Engineer: This site mixes exposed hydrophobic side chains with acidic and basic ones, so an antibody has to cover the greasy patches without stranding charges. The target is a secretion system C-terminal sorting domain-containing protein from unclassified Bacteroidota.

Target sequence: MFPETSSQPCLYQNYPNPFYYSTKISYSFNEPGFVTLNIYDLQGRKIKSLVNEFQKAGTFSVIVGGSELTTGIYFYKMEVGNEYMDVKKLILLR

Starting Fv: VH: EVQLQQSGAELVKPGASVKLSCTASGFTLSKYFIHWVKQRPEQGLEWIGRILPVLDIIKYDPKFQGKATITADTSSNSAYLQLSSLTSEDTAVYYCSRDSDYDALAYWGQGTLVTVSA VL: DIQMTQSPSSLSASLGGKVTITCKASQDIYIDLAWYQHKPGKGPRLLIHYAGQLAPGIPSRFSGSGSGRDYSFSISNLEPEDIATYYCLQVDDKDTFGGGTKLEIK

Here is the predicted structure of the unmutated complex.
Amino acid sequence: MFPETSSQPCLYQNYPNPFYYSTKISYSFNEPGFVTLNIYDLQGRKIKSLVNEFQKAGTFSVIVGGSELTTGIYFYKMEVGNEYMDVKKLILLR
Amino acid sequence: EVQLQQSGAELVKPGASVKLSCTASGFTLSKYFIHWVKQRPEQGLEWIGRILPVLDIIKYDPKFQGKATITADTSSNSAYLQLSSLTSEDTAVYYCSRDSDYDALAYWGQGTLVTVSA
Amino acid sequence: DIQMTQSPSSLSASLGGKVTITCKASQDIYIDLAWYQHKPGKGPRLLIHYAGQLAPGIPSRFSGSGSGRDYSFSISNLEPEDIATYYCLQVDDKDTFGGGTKLEIK
């Protein structure tokens, strides 16, 4: 199954969600850009940086392991250049 | 016990502004996405935008940029929608909503009717 | 901007019957789609999320399926309480509702 093709950057909901062991966060964008993808806790603290680099256009994914987090709800935020930002919720159950 | 209580109906003049409130009970509003949705008479639902107060993140549908301003106040456990430069196109019922664990709009307020009339 | 095309815009069916409503997205939305019931004077009620997962407390006579750009929603064993307008909602770059389907039961 192909990831969604979009005329604008798109941050997808992680799958599985909720997750026990690992989950995949996917995203896409049509123009090269500097991408950040970070995980935050419910207090708004950044607890993990998943992506922090320049990437060519395309569809990408990152695996997040549950052993790196405690059970709970987190947010993941993607930024591309200065023009795109989105945030989604991920849920770890153990 | 999760509830969203919205402010009462508004009758306002064209060109004015109005600020609608959405007060949460049963949860801490700042830790959730709070959405605003518009429904015009005999028309469907339109997403206006959302706020995640804990990260100070607000996103709008481009159609509502400049029309709508979404804010939140942690001390009152409330979110707000301000509509500016009102026209007859702004006459609608406005809903606030909170996501669920599955990132869908699961909890809804009762709606606030805004009527823009000369 | 993602467009959601919901059809039909209205339909009529008999008690105990089955109806199916579709939503087509202008691009892949990766099953990030929900279905809502909306009755006048109340806020919408979430029925299904992730294209096919029932929300808590929703009877199994409601169902959904789909992937990519094409999604469907069905109500079997129709009851009088099912008279409502139904919407799909896509949550991706921005939230986008379908145009709605008004269901009447004869």
């Amino acid at each position: 199954m192909f990831p969604e093709t979009s005329s604008q950057p798109c941050l997808y909901q992680n799958y599985p969600n909720p997750f026990y062991y690992s989950t995949k966060i996917s995203y896409s964008f049509n123009e090269p850009g500097f991408v950040t993808l970070n995980i935050y806790d419910l207090q708004g603290r950044k607890i993990k940086s998943l992506v922090n680099e320049f990437q060519k256009a395309g569809t990408f994914s990152v695996i997040v392991g549950g052993s790196e987090l405690t059970t709970g709800i987190y947010f993941y935020k993607m930024e591309v250049g200065n023009e795109y930002m989105d945030v989604k919720k991920l849920i770890l159950l153990r | 016990e999760v509830q969203l209580q919205q402010s009462g109906a508004e009758l306002v003049k064209p060109g004015a502004s109005v600020k609608l409130s959405c007060t949460a009970s049963g949860f801490t509003l700042s830790k959730y996405f709070i959405h605003w949705v518009k429904q015009r008479p005999e028309q469907g639902l339109e997403w206006i935008g959302r706020i995640l107060p804990v990260l100070d993140i607000i996103k709008y549908d481009p159609k509502f940029q400049g029309k709508a301003t979404i804010t939140a106040d942690t001390s009152s456990n409330s979110a707000y929608l301000q509509l500016s430069s009102l026209t007859s196109e702004d006459t609608a019922v406005y809903y606030c909503s909170r996501d669920s664990d599955y990132d869908a709009l699961a909890y809804w307020g009762q709606g606030t009717l805004v009527t823009v009339s000369a | 901007d993602i467009q959601m095309t919901q059809s039909p815009s209205s339909l009529s069916a008999s008690l105990g019957g089955k109806v199916t409503i579709t939503c087509k997205a202008s691009q892949d939305i990766y099953i990030d789609l929900a279905w809502y019931q909306h009755k006048p004077g109340k806020g919408p009620r979430l029925l299904i999320h992730y294209a096919g997962q029932l929300a808590p407390g929703i009877p199994s006579r409601f169902s959904g399926s789909g992937s990519g750009r094409d999604y469907s929603f069905s109500i079997s064993n129709l009851e009088p309480e099912d008279i409502a307008t139904y919407y799909c909602l896509q949550v991706d770059d921005k939230d986008t509702f379908g145009g709605g389907t008004k269901l009447e039961i004869k």

Analyst: All structures and effects on binding here are computed, and none has been tested experimentally. H: and L: mark the heavy and light chains, each numbered sequentially; unprefixed residues belong to the target. Initially, CDR-H2 covers Phe75 and Val87, H:Arg50 and H:Lys59 pair with Asp86, and H:Asp99 pairs with Lys89.

Engineer: What does H:I58T/L:D28F do?

Analyst: It ranks better and becomes the parent sequence. In CDR-L1, L:Asp28 has no steady contact, whereas phenylalanine brushes Met1 and Pro3, plausibly suiting that nonpolar terminus. H:58 in CDR-H2 makes no steady contact either way. Neither substitution can take sole credit.

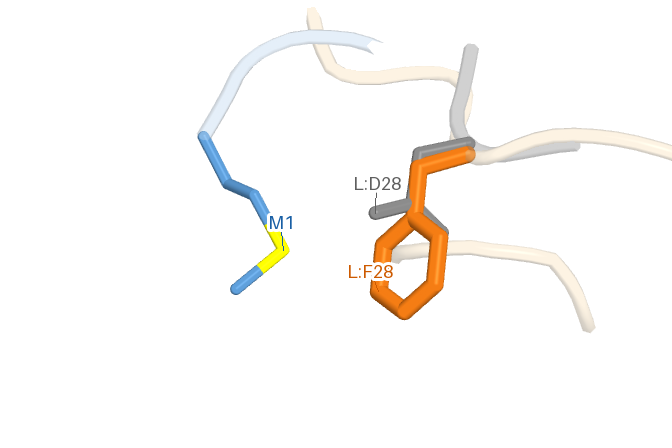
L:D28F near Met1, with the old binder overlaid on the new pose; old side chains are gray, new ones orange and target residues blue. Throughout, dashed lines are the polar contacts of just the one model drawn; the description keeps to bonds found in a majority of the models.

Engineer: And H:L52Q/H:L55Y/H:D101Y?

Analyst: It ranks far worse, with no reliable pose. In the parent sequence, H:Leu52 rests on Phe75 and Val87, H:Leu55 on Tyr40 and Gly44, and H:Asp101 of CDR-H3 grazes Ile73, Lys89 and Ile91. Polar glutamine may suit its hydrophobic patch poorly, but either tyrosine could also contribute.

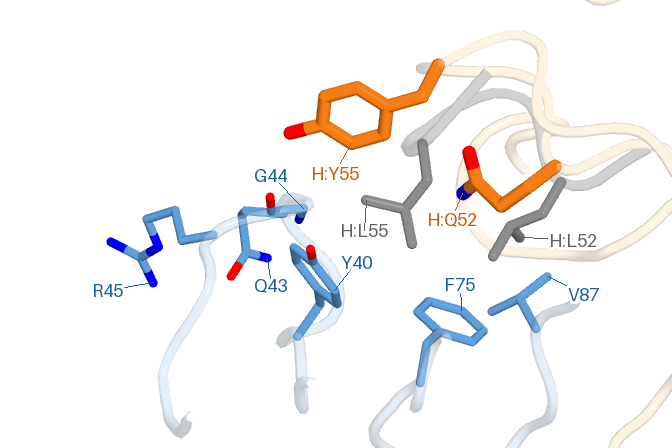
H:L52Q/H:L55Y overlaid on the earlier pose, near Tyr40, Gly44, Phe75 and Val87.

Engineer: How does H:K59Y fare?

Analyst: It comes out far behind in the prediction. Tyrosine lies against Met85 and Asp86 and hydrogen-bonds to Asp86 and the Val87 backbone, but the lysine's salt bridge is gone. Asp86 apparently prefers a charged partner to these neutral contacts.

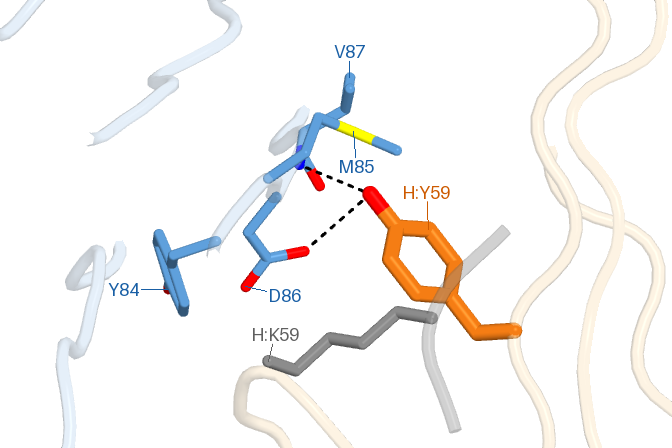
H:K59Y beside Met85, Asp86 and Val87.

Engineer: What about H:L55P/L:I31L/L:D93N?

Analyst: That candidate ranks far worse and has no trustworthy pose. It alters the leucine covering Tyr40 and Gly44, a CDR-L1 isoleucine against Gln13 and Tyr15, and a CDR-L3 aspartate against Cys10 and Tyr12. Proline could distort CDR-H2, though the effects cannot be separated.

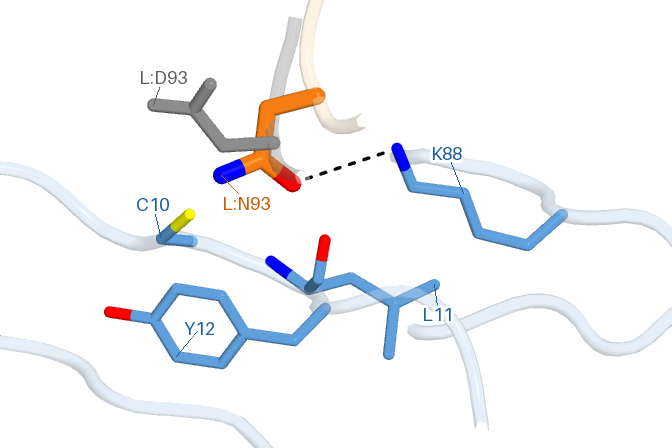
L:D93N near Cys10, Tyr12 and Lys88.

Engineer: What happens with H:S100K in CDR-H3?

Analyst: It is predicted to weaken binding greatly. The serine's backbone hydrogen-bonds to Lys89, while lysine finds no steady contact. A positive charge so near Lys89 may be unwelcome.

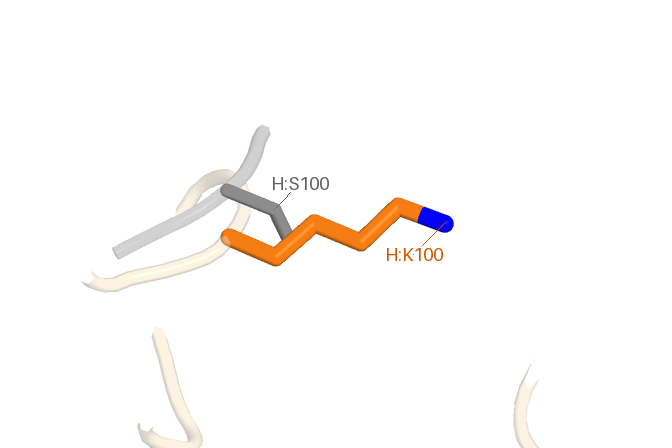
H:S100K, with no target residue close enough to draw.

Engineer: And L:Y30F in CDR-L1?

Analyst: It is predicted to be neutral, so the parent sequence stays. The ring trades Phe2 and Tyr15 for Pro3 and Tyr12, suggesting that aromatic packing works here with or without the hydroxyl.

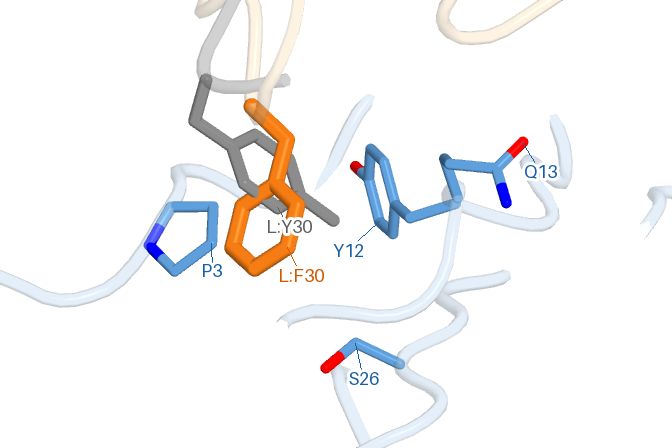
L:Y30F near Pro3 and Tyr12, with the old binder overlaid on the new pose.

Engineer: What does L:D92L do in CDR-L3?

Analyst: This substitution is expected to enhance affinity and is carried forward. The backbone hydrogen bond to Gln13 disappears, the one to Lys88 remains, and leucine settles against Cys10 and Tyr12. A nonpolar side chain probably suits those neighbors better than a carboxylate, which is costly to strip of water.

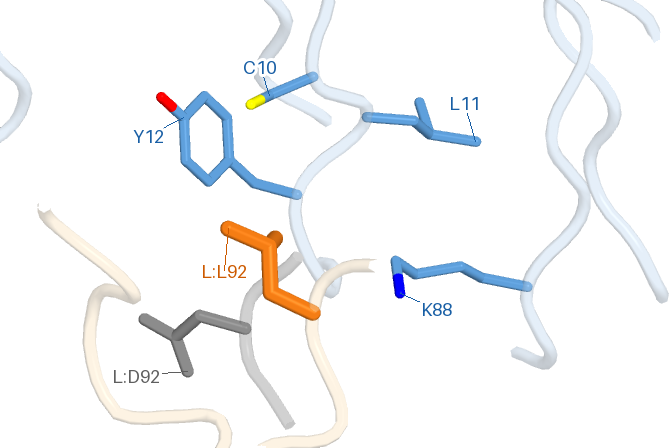
L:D92L beside Cys10, Tyr12 and Lys88.

Engineer: How about H:D99S/L:D32T?

Analyst: The pair ranks far worse, and the pose changes. Serine loses H:Asp99's salt bridge to Lys89, while the CDR-L1 residue goes from grazing Gln13 to grazing Ile91. Removing acids that face a lysine-bearing strand may unseat the antibody.

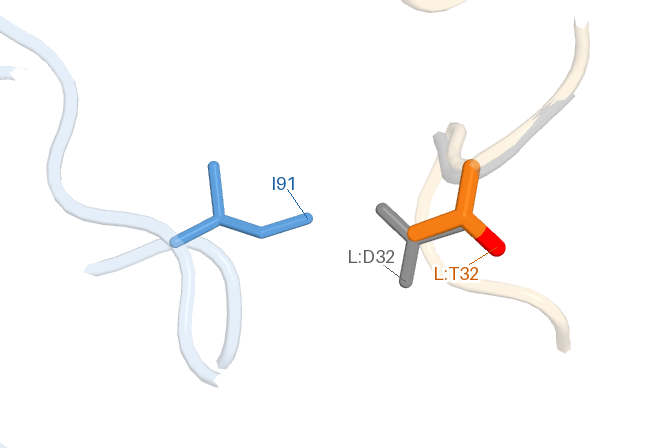
L:D32T near Ile91, with the old binder overlaid on the new pose.

Engineer: And H:L55F/H:I57L/H:D103A?

Analyst: It comes out ahead in the prediction and becomes the parent sequence. H:Phe55 keeps leucine's partners, Tyr40, Gly44 and Phe75, and its ring may cover that aromatic patch better. H:Leu57 retains Met85 but releases Lys77 and Val87. In CDR-H3, alanine gives up the aspartate's faint contact with Gln13 and Lys89. Meanwhile, the backbone hydrogen bond to Lys89 passes from H:Ser100 to H:Lys31. The gain belongs to the combination.

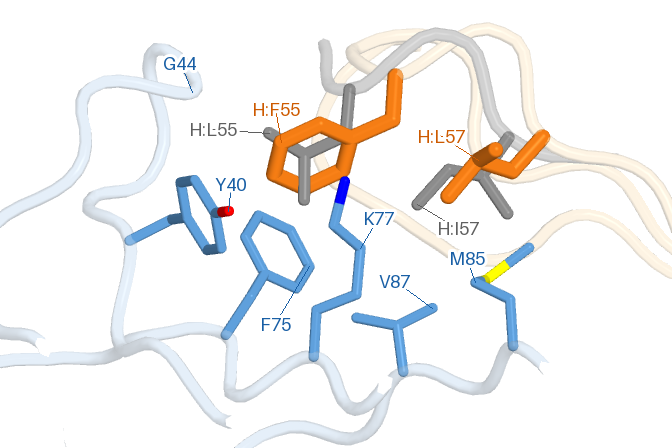
H:L55F/H:I57L among Tyr40, Gly44, Phe75, Lys77, Met85 and Val87.

Engineer: What comes of H:R50G/H:V54L/L:L92I?

Analyst: This one ranks worse. Glycine removes H:Arg50's salt bridge to Asp86, the likeliest cost. H:Leu54 adds Gly44 to valine's contacts with Gln43 and Phe75, and L:Ile92 keeps leucine's partners, but neither is assessed alone.

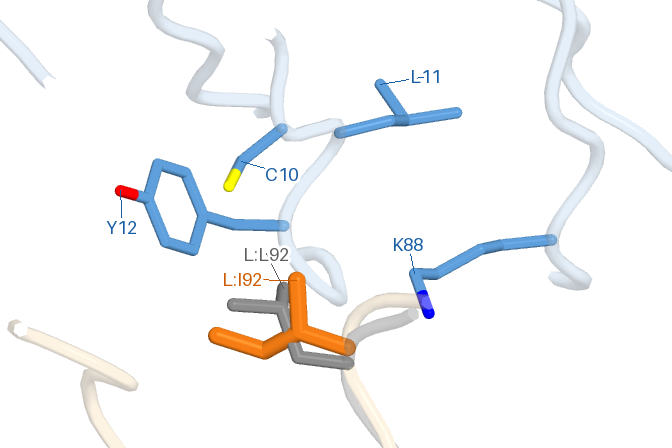
L:L92I beside Cys10, Tyr12 and Lys88.

Engineer: And H:L57F/H:Y102W/L:I31V?

Analyst: It falls behind in the prediction. H:Phe57 reaches beyond Met85 to Asp86 and Val87, but H:Lys59 loses its hydrogen bond to the Met85 backbone. In CDR-H3, tryptophan keeps Ile91 and loses Pro18, while L:Val31 loses a light touch on Tyr15. The larger rings may disturb neighboring contacts.

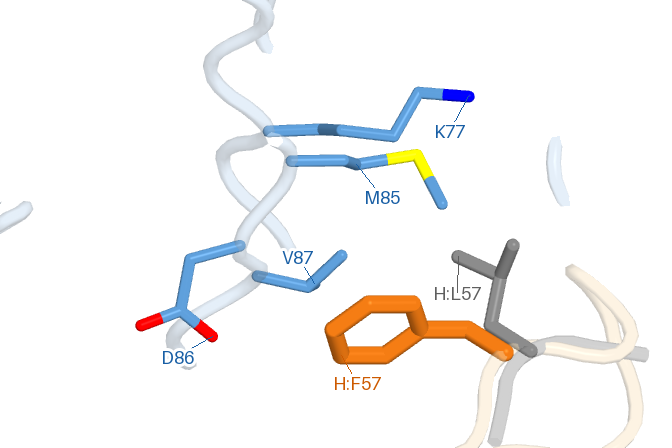
H:L57F near Met85, Asp86 and Val87.

Engineer: What about H:L57P?

Analyst: It is predicted to be deleterious. Proline still touches Met85, so the local contact does not explain it. Its rigid backbone may shift the fit, since H:Lys31 in CDR-H1 loses both Leu42 and Lys89.

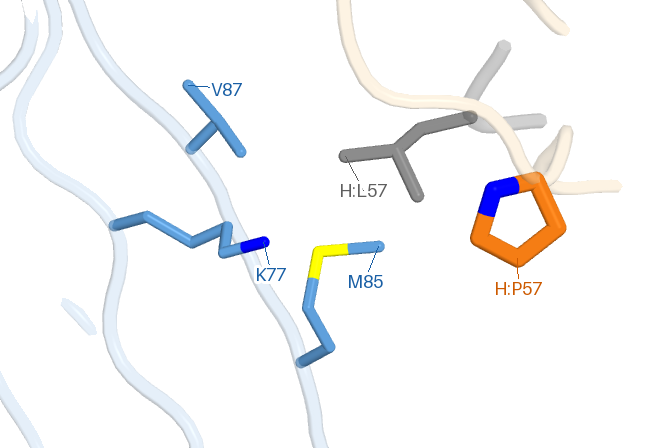
H:L57P near Lys77, Met85 and Val87.

Engineer: How does H:D99L/L:L92N do?

Analyst: It ranks far worse, and no dependable pose emerges. Leucine cannot replace the salt bridge to Lys89, and asparagine puts a polar group where leucine meets Cys10 and Tyr12. Either mismatch could be responsible.

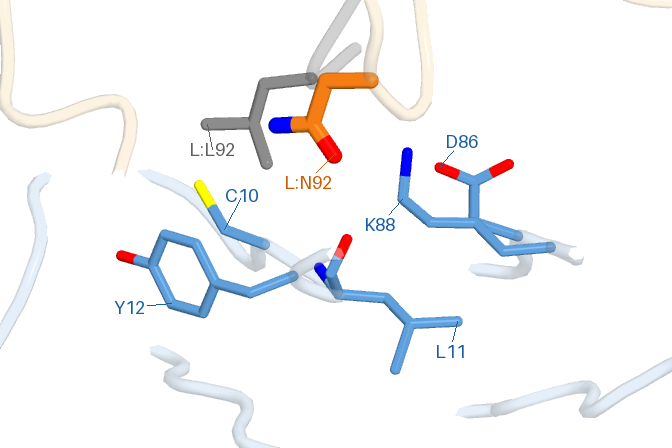
L:L92N overlaid on the earlier pose, near Cys10, Tyr12 and Lys88.

Engineer: And H:F55L/H:Y102F/L:A51G?

Analyst: Together they are expected to reduce affinity. H:Leu55 keeps Tyr40 and Gly44 but loses Phe75, and H:Phe102 keeps Pro18 but loses Ile91. L:51 in CDR-L2 has no steady contact before or after. Thinner hydrophobic coverage is a plausible cause, without proving that H:55 needs a ring.

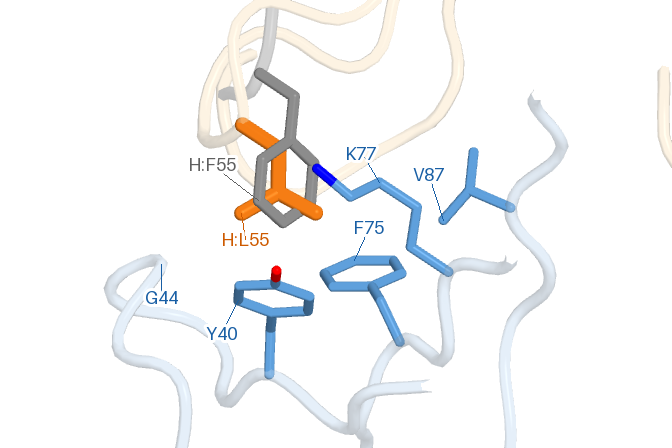
H:F55L near Tyr40, Gly44 and Phe75.

Engineer: What does L:L92F do?

Analyst: It is predicted to weaken binding sharply. The ring retains Cys10 and Tyr12, and the backbone still bonds to Lys88, yet the heavy chain loses the H:Asp99 salt bridge and hydrogen bonds to Lys89 and Met85. I infer that the extra bulk displaces the wider interface.

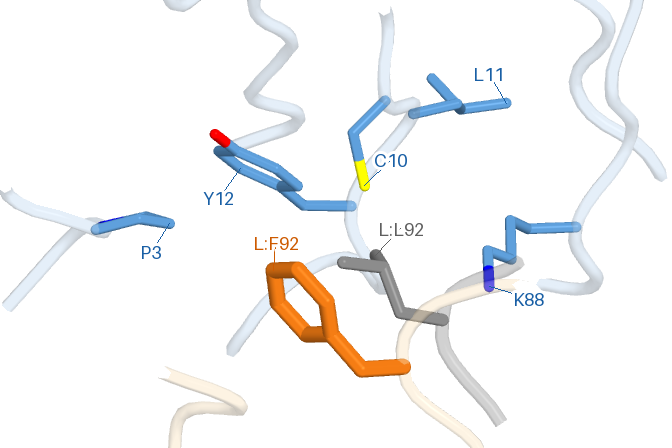
L:L92F beside Cys10, Tyr12 and Lys88.

Engineer: And L:I31F?

Analyst: It ranks worse. Isoleucine just reaches Tyr15, whereas phenylalanine has no steady partner. Nearby, L:Gln27 loses Gln8 and L:Phe28 loses Phe2, so the ring may unsettle CDR-L1.

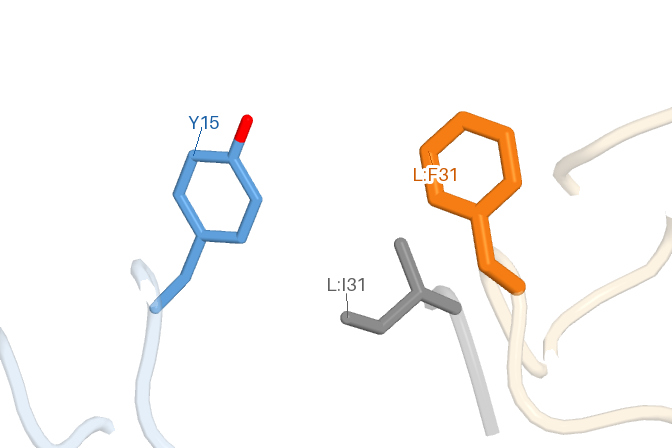
L:I31F near Tyr15.

Engineer: Which design is best overall?

Analyst: The one carrying H:L55F/H:I57L/H:I58T/H:D103A/L:D28F/L:D92L. It ranks far better than the start, and its interface is modeled with confidence.

Final Fv: VH: EVQLQQSGAELVKPGASVKLSCTASGFTLSKYFIHWVKQRPEQGLEWIGRILPVFDLTKYDPKFQGKATITADTSSNSAYLQLSSLTSEDTAVYYCSRDSDYAALAYWGQGTLVTVSA VL: DIQMTQSPSSLSASLGGKVTITCKASQFIYIDLAWYQHKPGKGPRLLIHYAGQLAPGIPSRFSGSGSGRDYSFSISNLEPEDIATYYCLQVLDKDTFGGGTKLEIK

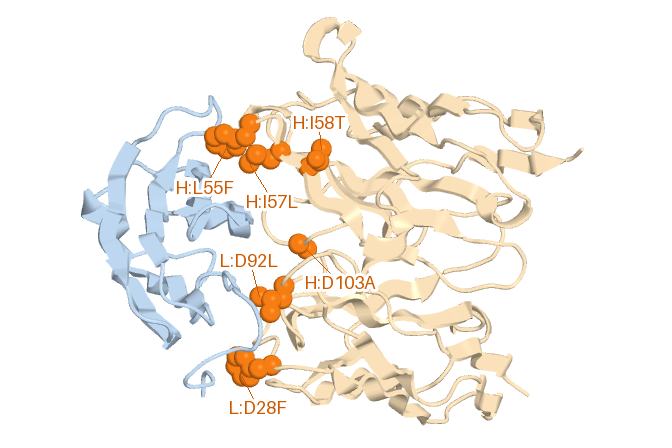
The final complex, with the target pale blue, the binder pale orange and the changed side chains as orange spheres.

Engineer: So what does this target want from a binder?

Analyst: The predictions favor charge pairs bordered by well-fitted hydrophobic side chains. H:Arg50 and H:Lys59 meet Asp86, H:Asp99 and H:Asp101 meet Lys89, and L:Asp32 meets Lys88. Of these, only H:Lys59 is changed in isolation.

Around them, the favored design places nonpolar residues at H:33, H:52, H:54, H:55 and H:57, over the patch spanning Tyr40, Phe75, Met85 and Val87, with H:Tyr102 on Pro18 and Ile91. Aromatics at L:28 and L:30 cover the N-terminal region and Tyr12. The clearest single gain is leucine at L:92, against Cys10 and Tyr12.

The predictions argue against giving up salt bridges, placing lysine at H:100 or proline at H:57, and enlarging L:31 or L:92 to phenylalanine. An added contact seems worthwhile only when the rest of the interface stays in place.